# Antibody variants against small ribosomal subunit protein eS24

The target is small ribosomal subunit protein eS24 from Sulfolobus acidocaldarius.

Target sequence: MSQQIKIKVSDKVEGIVERDIQNNVANRRELYIKLFHIGSGTPSRKELVKAIASTFSTAEDLVVVKKVFTNYGSGISYARVNVYKDKDSLQKLEPQYLIGRDTGQKIKKGGKSAQKQQ

Starting antibody Fv, numbered sequentially along each chain: VH: QITLKESGPTLVKPTQTLTLTCTFSGFSLSTGGDVDSWIRQPPGKALEWLASILWFDYKQNNPSLKSRLTVTKDTSKNQVVLTMTNMDPVDTATYYCARDDDSDSPNALFDIWGQGTLVTVSS VL: DIQMTQSPSSLSTSVGDRVTITCRASQDIFKNLAWYQQKPGKAPKLLIYAASNLQSGVASRFSGSGSGTDFTFTISSLQPEDVATYFCQQVYSAPFTFGQGTKLEIK

The predicted pose of the binder on its target:
């Protein structure tokens, strides 16, 4: 049946796309990824963005890491990622602080260093 | 706003199975993106994490409770259900459900909690 | 399991005073630590995440610092509404364990 997409993040970190949901109203793919990093650190958001963009042959600025849940003791993390078709859709639908967080640029919002409140 | 409410029996006899339901309400559109957890607190004691269910069905249980715990999520009913078998008086506690919504937090955080429900295990 | 040890177990001080509570992990958890406030009969409230980040809507008098095994929670100027039990939680490795709590009272 459909094959699981594998993501190579680094020599020591790999992932499996457990769910891949096309959202045509939002012009994005919604990815649910299980990451294996036994014996190594959890990858940074930048590393994850780079690996996903490479895997899906898309630009890094179209990838938004929504959430990463990590259990370091098990060497497993779970990530939720959106991959947008275009920047307009991304900018309309994602909070600005998430855009800055993923690219390494901070978007200041009235003095808060932890980005925008949800 | 999102609110959580625990429901279920407040008195359970030893060896019985406890089933608790956490019901979500509010304007949350959260499906698949939330981390939902059960935490308990015996009277006057520390909090204890019991289990988490991520997104649809990824589960993590406190190993000290072995196979006593089952957690399920029904997104169509906005509910998370905890089942805990072979209850004992030491399991008397206030049980909380909690959610880490899809926020900017780097790891799972419990920023939304229910009010809690006291479950007493007694003959 | 990662043991979380808080100190002190209780503290009584005056309005306006600086309050310091410490939390020690039995192993390196990097910055994977949260601080909560719990008032009697109420659910916990998240104050600090990732050791030092203030949760949205939380007063700026609350702060956290540390990494590795040693963490500090501070109230810069104690207010009457800060009477509560405070506890830390490591979110590095399951089971995600909590400190035993610090009961804070006003003289």
């Amino acid at each position: 049946m459909s094959q699981q997409i594998k993501i190579k993040v680094s020599d020591k970190v790999e992932g499996i796309v457990e769910r891949d949901i096309q959202n045509n109203v939002a012009n994005r793919r919604e990815l649910y990824i299980k990451l294996f990093h036994i014996g190594s650190g959890t990858p940074s958001r930048k590393e994850l963005v780079k690996a996903i963009a490479s895997t899906f042959s898309t630009a890094e600025d179209l990838v938004v890491v929504k959430k990463v849940f990590t259990n370091y003791g098990s060497g497993i993390s779970y990530a939720r990622v959106n991959v947008y078709k275009d920047k307009d859709s991304l900018q309309k639908l994602e909070p600005q602080y998430l855009i800055g967080r993923d690219t390494g640029q901070k978007i200041k919002k009235g003095g808060k260093s932890a980005q925008k409140q949800q | 706003q999102i609110t959580l409410k625990e429901s279920g029996p407040t008195l359970v006899k030893p060896t019985q199975t406890l089933t608790l339901t956490c019901t979500f309400s509010g304007f949350s559109l959260s499906t698949g993106g939330d981390v939902d957890s059960w935490i308990r607190q015996p009277p006057g004691k520390a909090l204890e994490w019991l289990a988490s269910i991520l997104w649809f069905d990824y589960k993590q249980n406190n190993p000290s409770l072995k196979s006593r715990l089952t957690v399920t999520k029904d997104t169509s009913k906005n509910q998370v259900v905890l089942t805990m078998t072979n209850m004992d008086p030491v399991d008397t506690a206030t049980y909380y459900c909690a959610r880490d919504d899809d926020s900017d937090s780097p790891n799972a955080l419990f920023d939304i909690w229910g009010q809690g429900t006291l479950v007493t295990v007694s003959s | 399991d990662i043991q979380m040890t808080q100190s002190p177990s209780s503290l009584s001080t005056s309005v306006g005073d600086r309050v310091t509570i410490t939390c020690r992990a039995s192993q390196d958890i990097f910055k994977n630590l949260a601080w909560y406030q719990q008032k009697p009969g109420k659910a916990p409230k998240l104050l600090i995440y990732a050791a030092s980040n203030l949760q949205s809507g939380v007063a700026s008098r609350f702060s956290g610092s540390g990494s590795g095994t040693d963490f500090t929670f501070t109230i810069s100027s104690l207010q009457p509404e800060d009477v509560a039990t405070y506890f830390c939680q490591q979110v590095y490795s399951a089971p995600f364990t909590f400190g035993q709590g610090t009961k804070l009272e006003i003289k």

All structures and binding effects here are predictions from scored computer models, not measurements.

## Mutant 1

Heavy A108, in CDR-H3, rests against target F69. What does heavy A108->Y do?

Prediction: The swap is predicted to destabilize the complex greatly. The antibody no longer has a reliable placement, so its new contacts are unknown. Tyrosine could pair with an aromatic ring, but may be too large for this space.

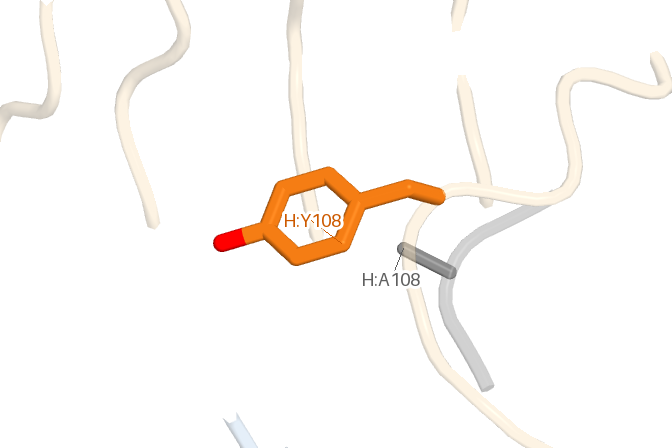
Heavy A108->Y, with the old side chain gray and the new one orange; target residues, blue in other close-ups, are too distant to appear. Here and below, any dashes link polar atoms that lie close in one sampled model; only those that persist from model to model count as bonds in the text.

## Mutant 2

In CDR-L3, light A94 hydrogen-bonds through its backbone to target N71. How does light A94->L fare?

Prediction: It ranks far lower than the start, and the binding mode becomes uncertain. A backbone bond needs a close approach, which the bulk of leucine may obstruct.

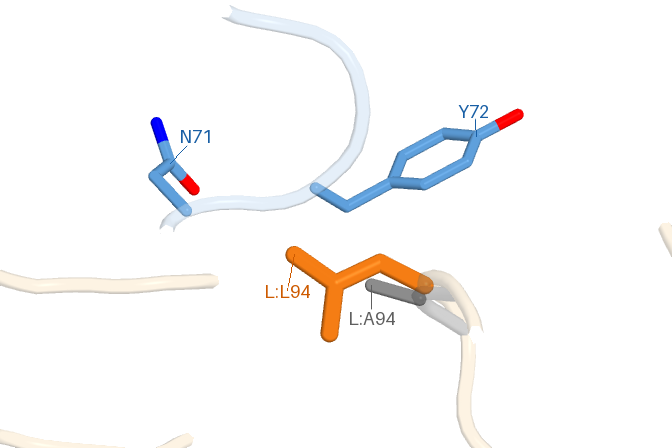
Light A94->L with target N71 and Y72.

## Mutant 3

Heavy D102, in CDR-H3, grazes target K66 and K67. What follows from heavy D102->Y?

Prediction: The mutant is inferior to the start by the score, with no dependable docking arrangement. Although the aspartate makes little direct contact, its charge probably helps attract the two lysines, as neutral tyrosine cannot.

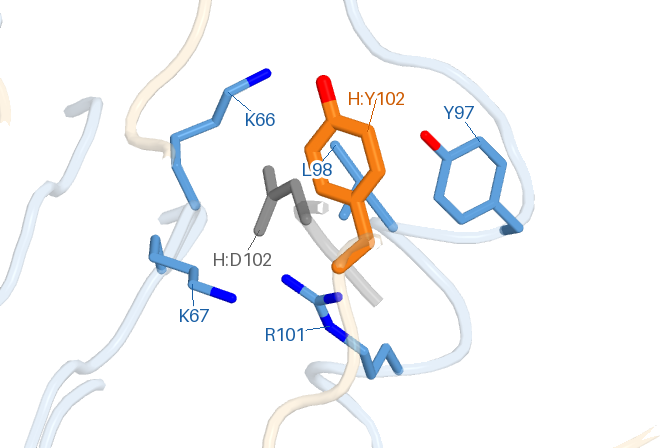
Heavy D102->Y with target K66, K67, Y97, L98 and R101.

## Mutant 4

What happens when heavy Y58->G in CDR-H2 accompanies heavy S105->Y and A108->I in CDR-H3?

Prediction: The combination is predicted to be strongly deleterious. In the start, heavy Y58 lies against target E18 and Y78, the heavy S105 backbone bonds to target K67, and heavy A108 meets target F69. The mutant cannot be placed reliably. Glycine may give up useful packing, but no single swap can be blamed.

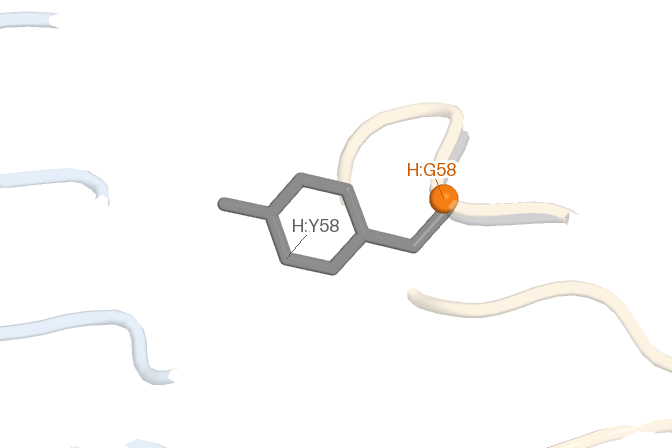
Heavy Y58->G, with no target residue near enough to draw.

## Mutant 5

Heavy F56, in CDR-H2, leans on target R19 and Y32. What is the effect of adding a hydroxyl through heavy F56->Y?

Prediction: This ranks far below the start and leaves no trustworthy interface to inspect. The hydroxyl may lack room, or may be buried without a hydrogen-bond partner.

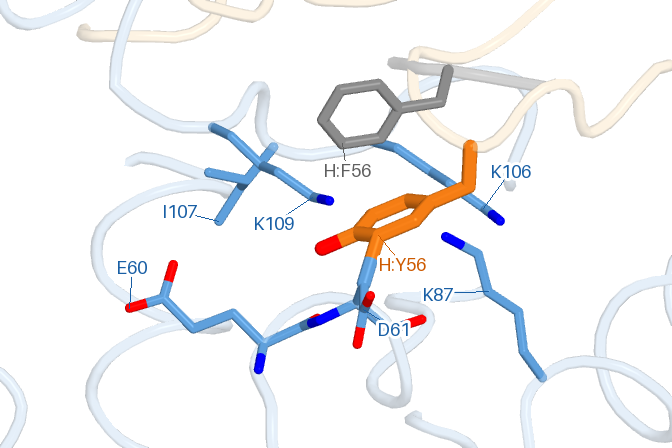
Heavy F56->Y with target E60, D61, K87, K106, I107 and K109.

## Mutant 6

How do heavy S103->D and A108->I perform together in CDR-H3?

Prediction: The pair is predicted to destabilize the complex. Originally, heavy S103 only brushes target K66, K67, Y97 and R101, while heavy A108 contacts target F69. An acid near basic residues and a hydrophobe near a ring look reasonable, but the modelled arrangement is too uncertain to explain the loss.

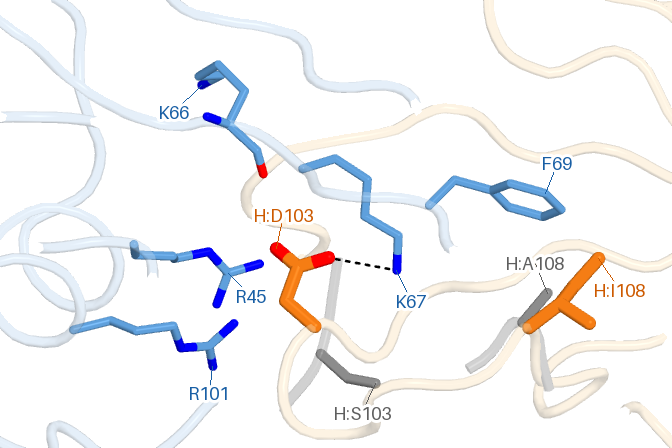
Heavy S103->D and A108->I with target R45, K66, K67, F69 and R101.

## Mutant 7

What comes of combining heavy G32->F in CDR-H1, heavy A108->D in CDR-H3 and light N32->F in CDR-L1?

Prediction: The result is far inferior to the start by the score, and its placement is unresolved. Heavy G32 and light N32 originally skim target R80 and Y72, respectively. Rings might crowd those edges, or aspartate might be costly to bury against target F69; these effects cannot be separated.

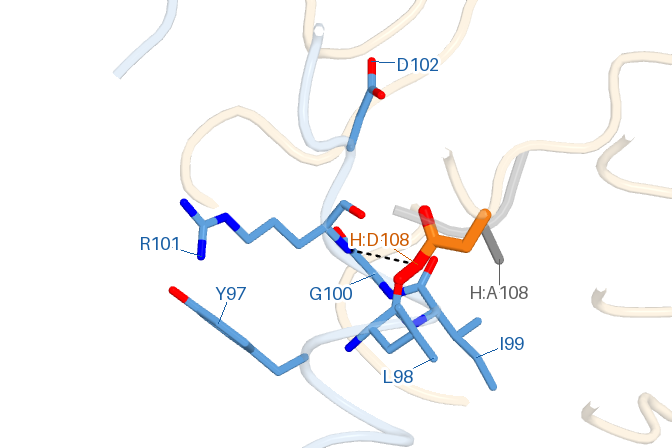
Heavy A108->D with target Y97 through D102.

## Mutant 8

Heavy W55, in CDR-H2, spans target Y32, Y78, A79 and R80. Where does heavy W55->F rank?

Prediction: Far lower than the start, which remains the best design so far. No convincing bound arrangement emerges. Phenylalanine is still aromatic, but probably covers too little of the patch that the broader indole reaches.

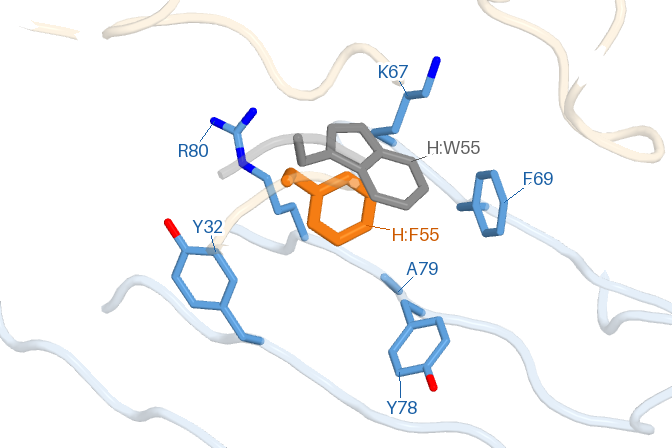
Heavy W55->F with target Y32, K67, F69, Y78, A79 and R80.

## Mutant 9

What results from heavy N107->Q and A108->I in CDR-H3, together with light K31->D in CDR-L1?

Prediction: The set is predicted to stabilize the complex greatly, and all three swaps are carried forward. Heavy N107 only grazes target V68 and T70, whereas heavy Q107 bonds through its backbone to target K67. Heavy I108 keeps the contact with target F69 and also reaches K67. Light position 31 has no persistent contact in either form, though its charge reversal may suit this basic surface.

The antibody shifts, pairing the backbones of heavy P106 and target V68 while losing the backbone bond between light Y92 and target Y72. Since heavy I108 also appears in mutants 4 and 6, any benefit from it seems to depend on the accompanying swaps.

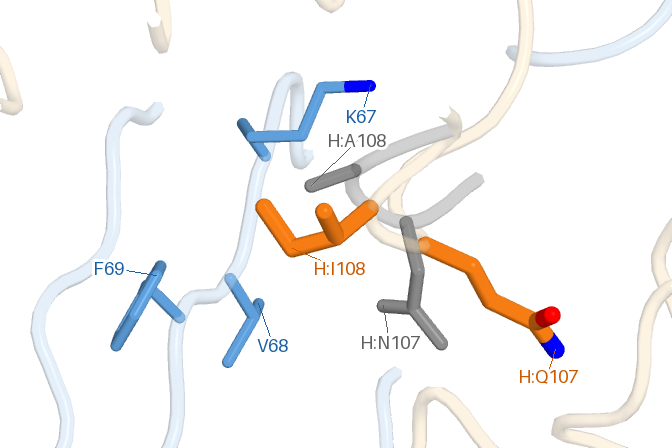
Heavy N107->Q and A108->I with target K67, V68 and F69.

## Mutant 10

How does this design respond to heavy D101->N, D104->Y and P106->K, all in CDR-H3?

Prediction: The swaps are predicted to be strongly deleterious. Heavy position 101 still has no steady contact, and heavy Y104 keeps the aspartate's contacts with target P95 and Y97, adding a backbone bond to Y97. As the antibody shifts, heavy K106 retains the bond to target V68 and forms a salt bridge with target D102, but approaches target R45 and R101. Removing two acids and adding a base plausibly costs more near these arginines than the new contacts repay.

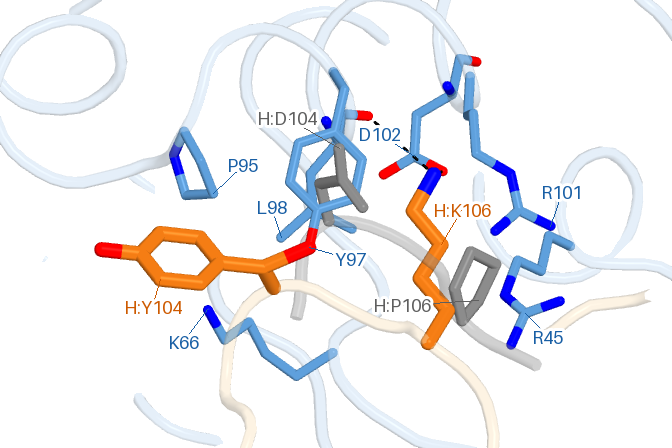
Heavy P106->K and D104->Y with target R45, K66, P95, Y97, L98, R101 and D102.

## Mutant 11

Heavy Q60, in CDR-H2, touches target F69 and hydrogen-bonds to target N71. What does heavy Q60->K change?

Prediction: It ranks lower than the best design so far. Lysine lies against target F69, N71 and Y78, and its hydrogen bond goes to Y78 instead. The antibody moves, separating heavy V35 from target F69. Neutral glutamine seems better suited to this uncharged patch.

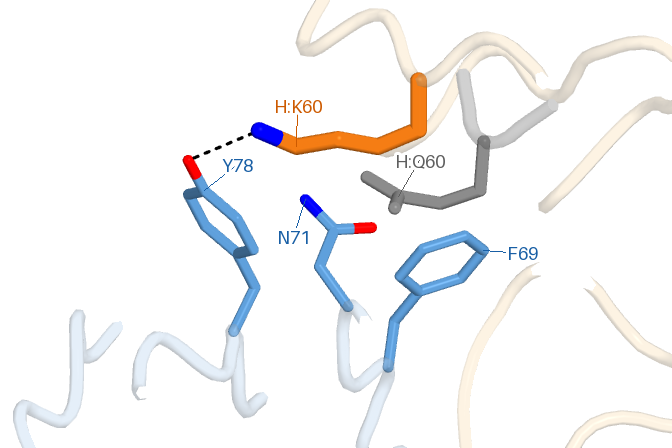
Heavy Q60->K with target F69, N71 and Y78.

## Mutant 12

Heavy S103 now hydrogen-bonds to target K67. How does heavy S103->D fare alone?

Prediction: The swap is predicted to be beneficial and is kept. Aspartate makes a salt bridge and a backbone hydrogen bond with target K66. In the accompanying shift, heavy D102 trades its salt bridge to target R80 for a backbone bond to target K67. Charge pairing likely explains the gain. The same swap is part of lower-ranking mutant 6, so the surrounding sequence appears to matter.

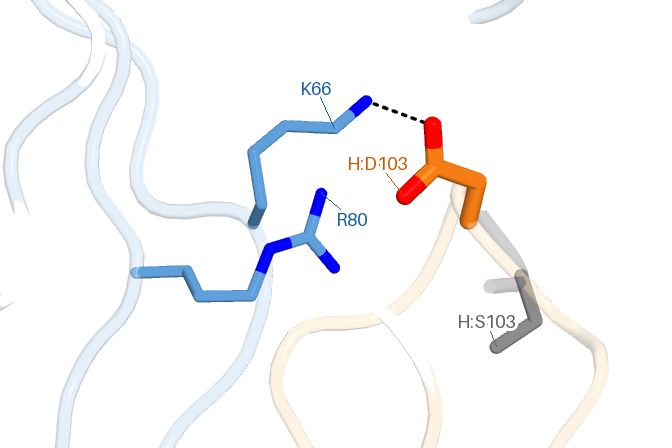
Heavy S103->D with target K66 and R80.

## Mutant 13

What is the joint effect of heavy G32->S in CDR-H1 and light A94->T in CDR-L3?

Prediction: The pair is slightly inferior to mutant 12 by the score. Heavy S32 brushes target Y32, where glycine has no lasting contact. Light T94 preserves alanine's packing against target F69 and backbone bond with target T70, and adds bonds to the target Y72 backbone. However, light S93 loses its bond to that backbone and heavy I108 leaves target K67, perhaps offsetting the gains.

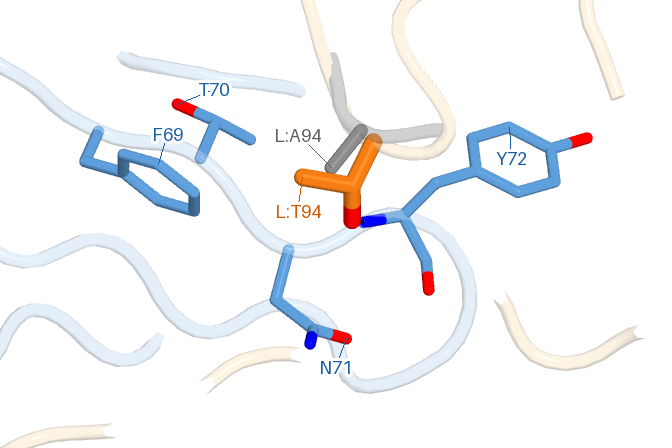
Light A94->T with target F69, T70, N71 and Y72.

## Mutant 14

Where does the design rank with heavy S52->F and Q60->M in CDR-H2, plus light Q27->I in CDR-L1?

Prediction: It falls far below the best design so far. Both heavy positions still touch target F69, but methionine cannot reproduce glutamine's hydrogen bonds to target N71 and Y78. Light position 27 remains marginal to target Y72, and heavy D103 loses its salt bridge with target K66. Lost polar bonds and crowding by the new ring may both contribute.

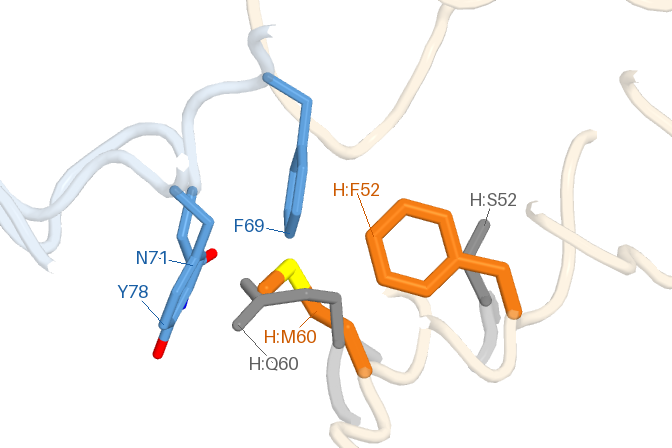
Heavy Q60->M and S52->F with target F69, N71 and Y78.

## Mutant 15

What happens when light A94->T is paired with heavy Y58->L in CDR-H2?

Prediction: This mutant is slightly superior to mutant 12 by the score, so both swaps are kept. Leucine maintains the contact with target Y78 but gives up tyrosine's hydrogen bond to target E18. Light T94 holds alanine's contacts with target F69 and T70, while light S93 gains packing against target T70 and loses its bond to target Y72. The contacts do not clearly explain the small gain, and neither swap is tested alone.

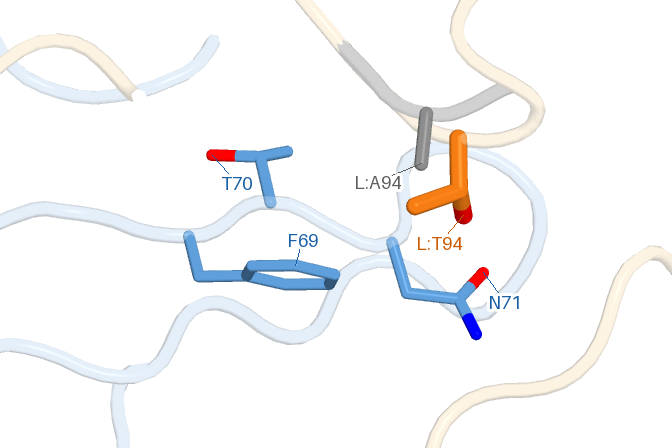
Light A94->T with target F69, T70 and N71.

## Mutant 16

How do heavy D34->W in CDR-H1 and heavy S52->V in CDR-H2 affect the complex?

Prediction: They are predicted to destabilize it greatly. Heavy position 34 makes no steady contact either way, and valine touches target F69 as serine does. However, heavy V35 and Q60 lose contact with that ring, and heavy L54 leaves target Y78. As in mutant 14, enlarging heavy position 52 may disturb its neighbors, although losing an acid could also matter.

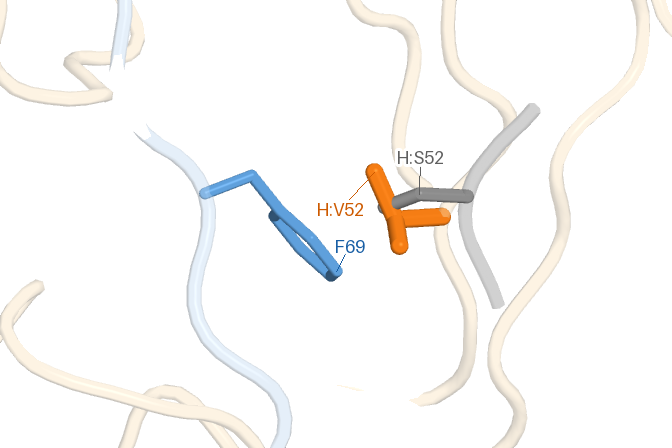
Heavy S52->V with target F69.

## Mutant 17

What follows from heavy P106->Q in CDR-H3, light Y49->M in the framework and light S93->T in CDR-L3?

Prediction: The combination ranks lower than mutant 15. Heavy Q106 keeps the backbone bond with target V68 and reaches target R45. Light M49 contacts target Y97 in place of K109, and light T93 adds bonds to the backbones of target T70 and Y72. Meanwhile, heavy V35 parts from target F69, and light Y92 from target T42. Those losses, or a looser loop without proline, may outweigh the additions.

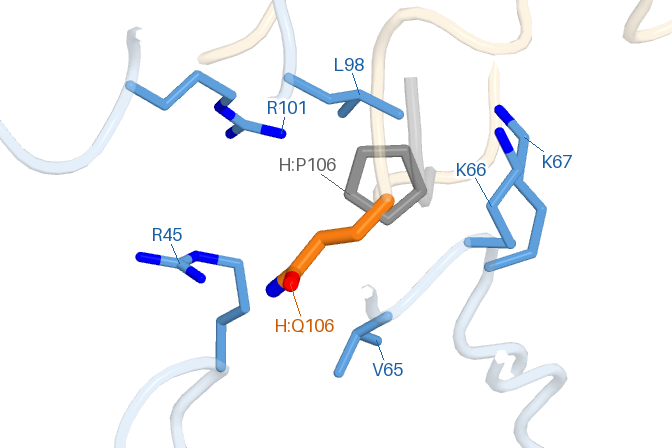
Heavy P106->Q with target R45, V65, K66, K67, L98 and R101.

## Mutant 18

What does heavy P106->K do by itself?

Prediction: It is predicted to be deleterious relative to the best design so far. Lysine preserves the backbone bond with target V68 and touches target R45, but brings positive charge close to target R101. Heavy D100 loses its packing against target K67, and heavy S105 its bond to that residue. Repulsion would fit mutant 10, while lost proline rigidity would fit every replacement tried here.

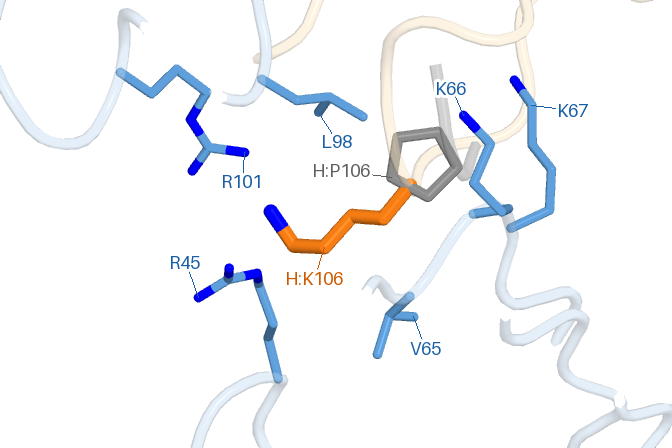
Heavy P106->K with target R45, V65, K66, K67, L98 and R101.

## What the predictions favor

Mutant 15 is the best overall and ranks far above the start, with a confidently modelled interface. It carries heavy Y58->L, S103->D, N107->Q and A108->I, plus light K31->D and A94->T.

Final sequence: VH: QITLKESGPTLVKPTQTLTLTCTFSGFSLSTGGDVDSWIRQPPGKALEWLASILWFDLKQNNPSLKSRLTVTKDTSKNQVVLTMTNMDPVDTATYYCARDDDDDSPQILFDIWGQGTLVTVSS VL: DIQMTQSPSSLSTSVGDRVTITCRASQDIFDNLAWYQQKPGKAPKLLIYAASNLQSGVASRFSGSGSGTDFTFTISSLQPEDVATYFCQQVYSTPFTFGQGTKLEIK

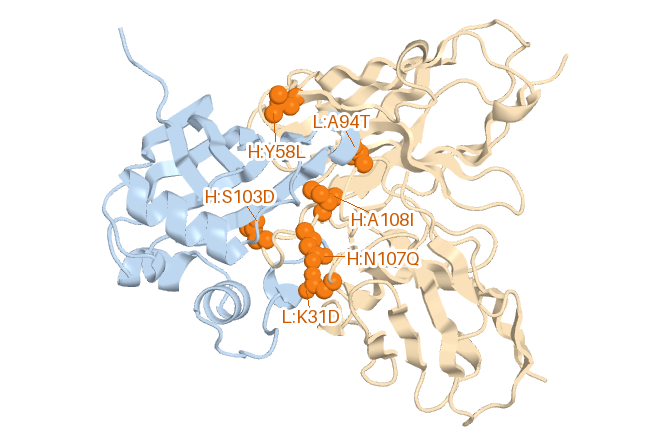
The final complex, with the target pale blue, the binder pale orange and side chains that differ from the start as orange spheres.

The predictions favor a close fit around target F69, supplied by heavy V35, S52, L54, Q60 and I108 with light T94 and F96. Heavy position 52 appears to suit a small side chain, and heavy position 60 a neutral hydrogen-bonding one. Heavy W55 and F56 cover the patch around target Y32, where even the conservative aromatic swaps rank far lower.

Toward target K66 and K67, the models favor an acidic CDR-H3, with salt bridges from heavy D100 and D103 and backbone bonds from heavy D102, S105 and Q107. Proline is preferred at heavy position 106, whose backbone pairs with target V68.

The predictions argue against adding positive charge to this loop, stripping its acids, or crowding target F69 with new rings. Extra contacts often fail to raise the rank when existing packing or charge pairing is lost.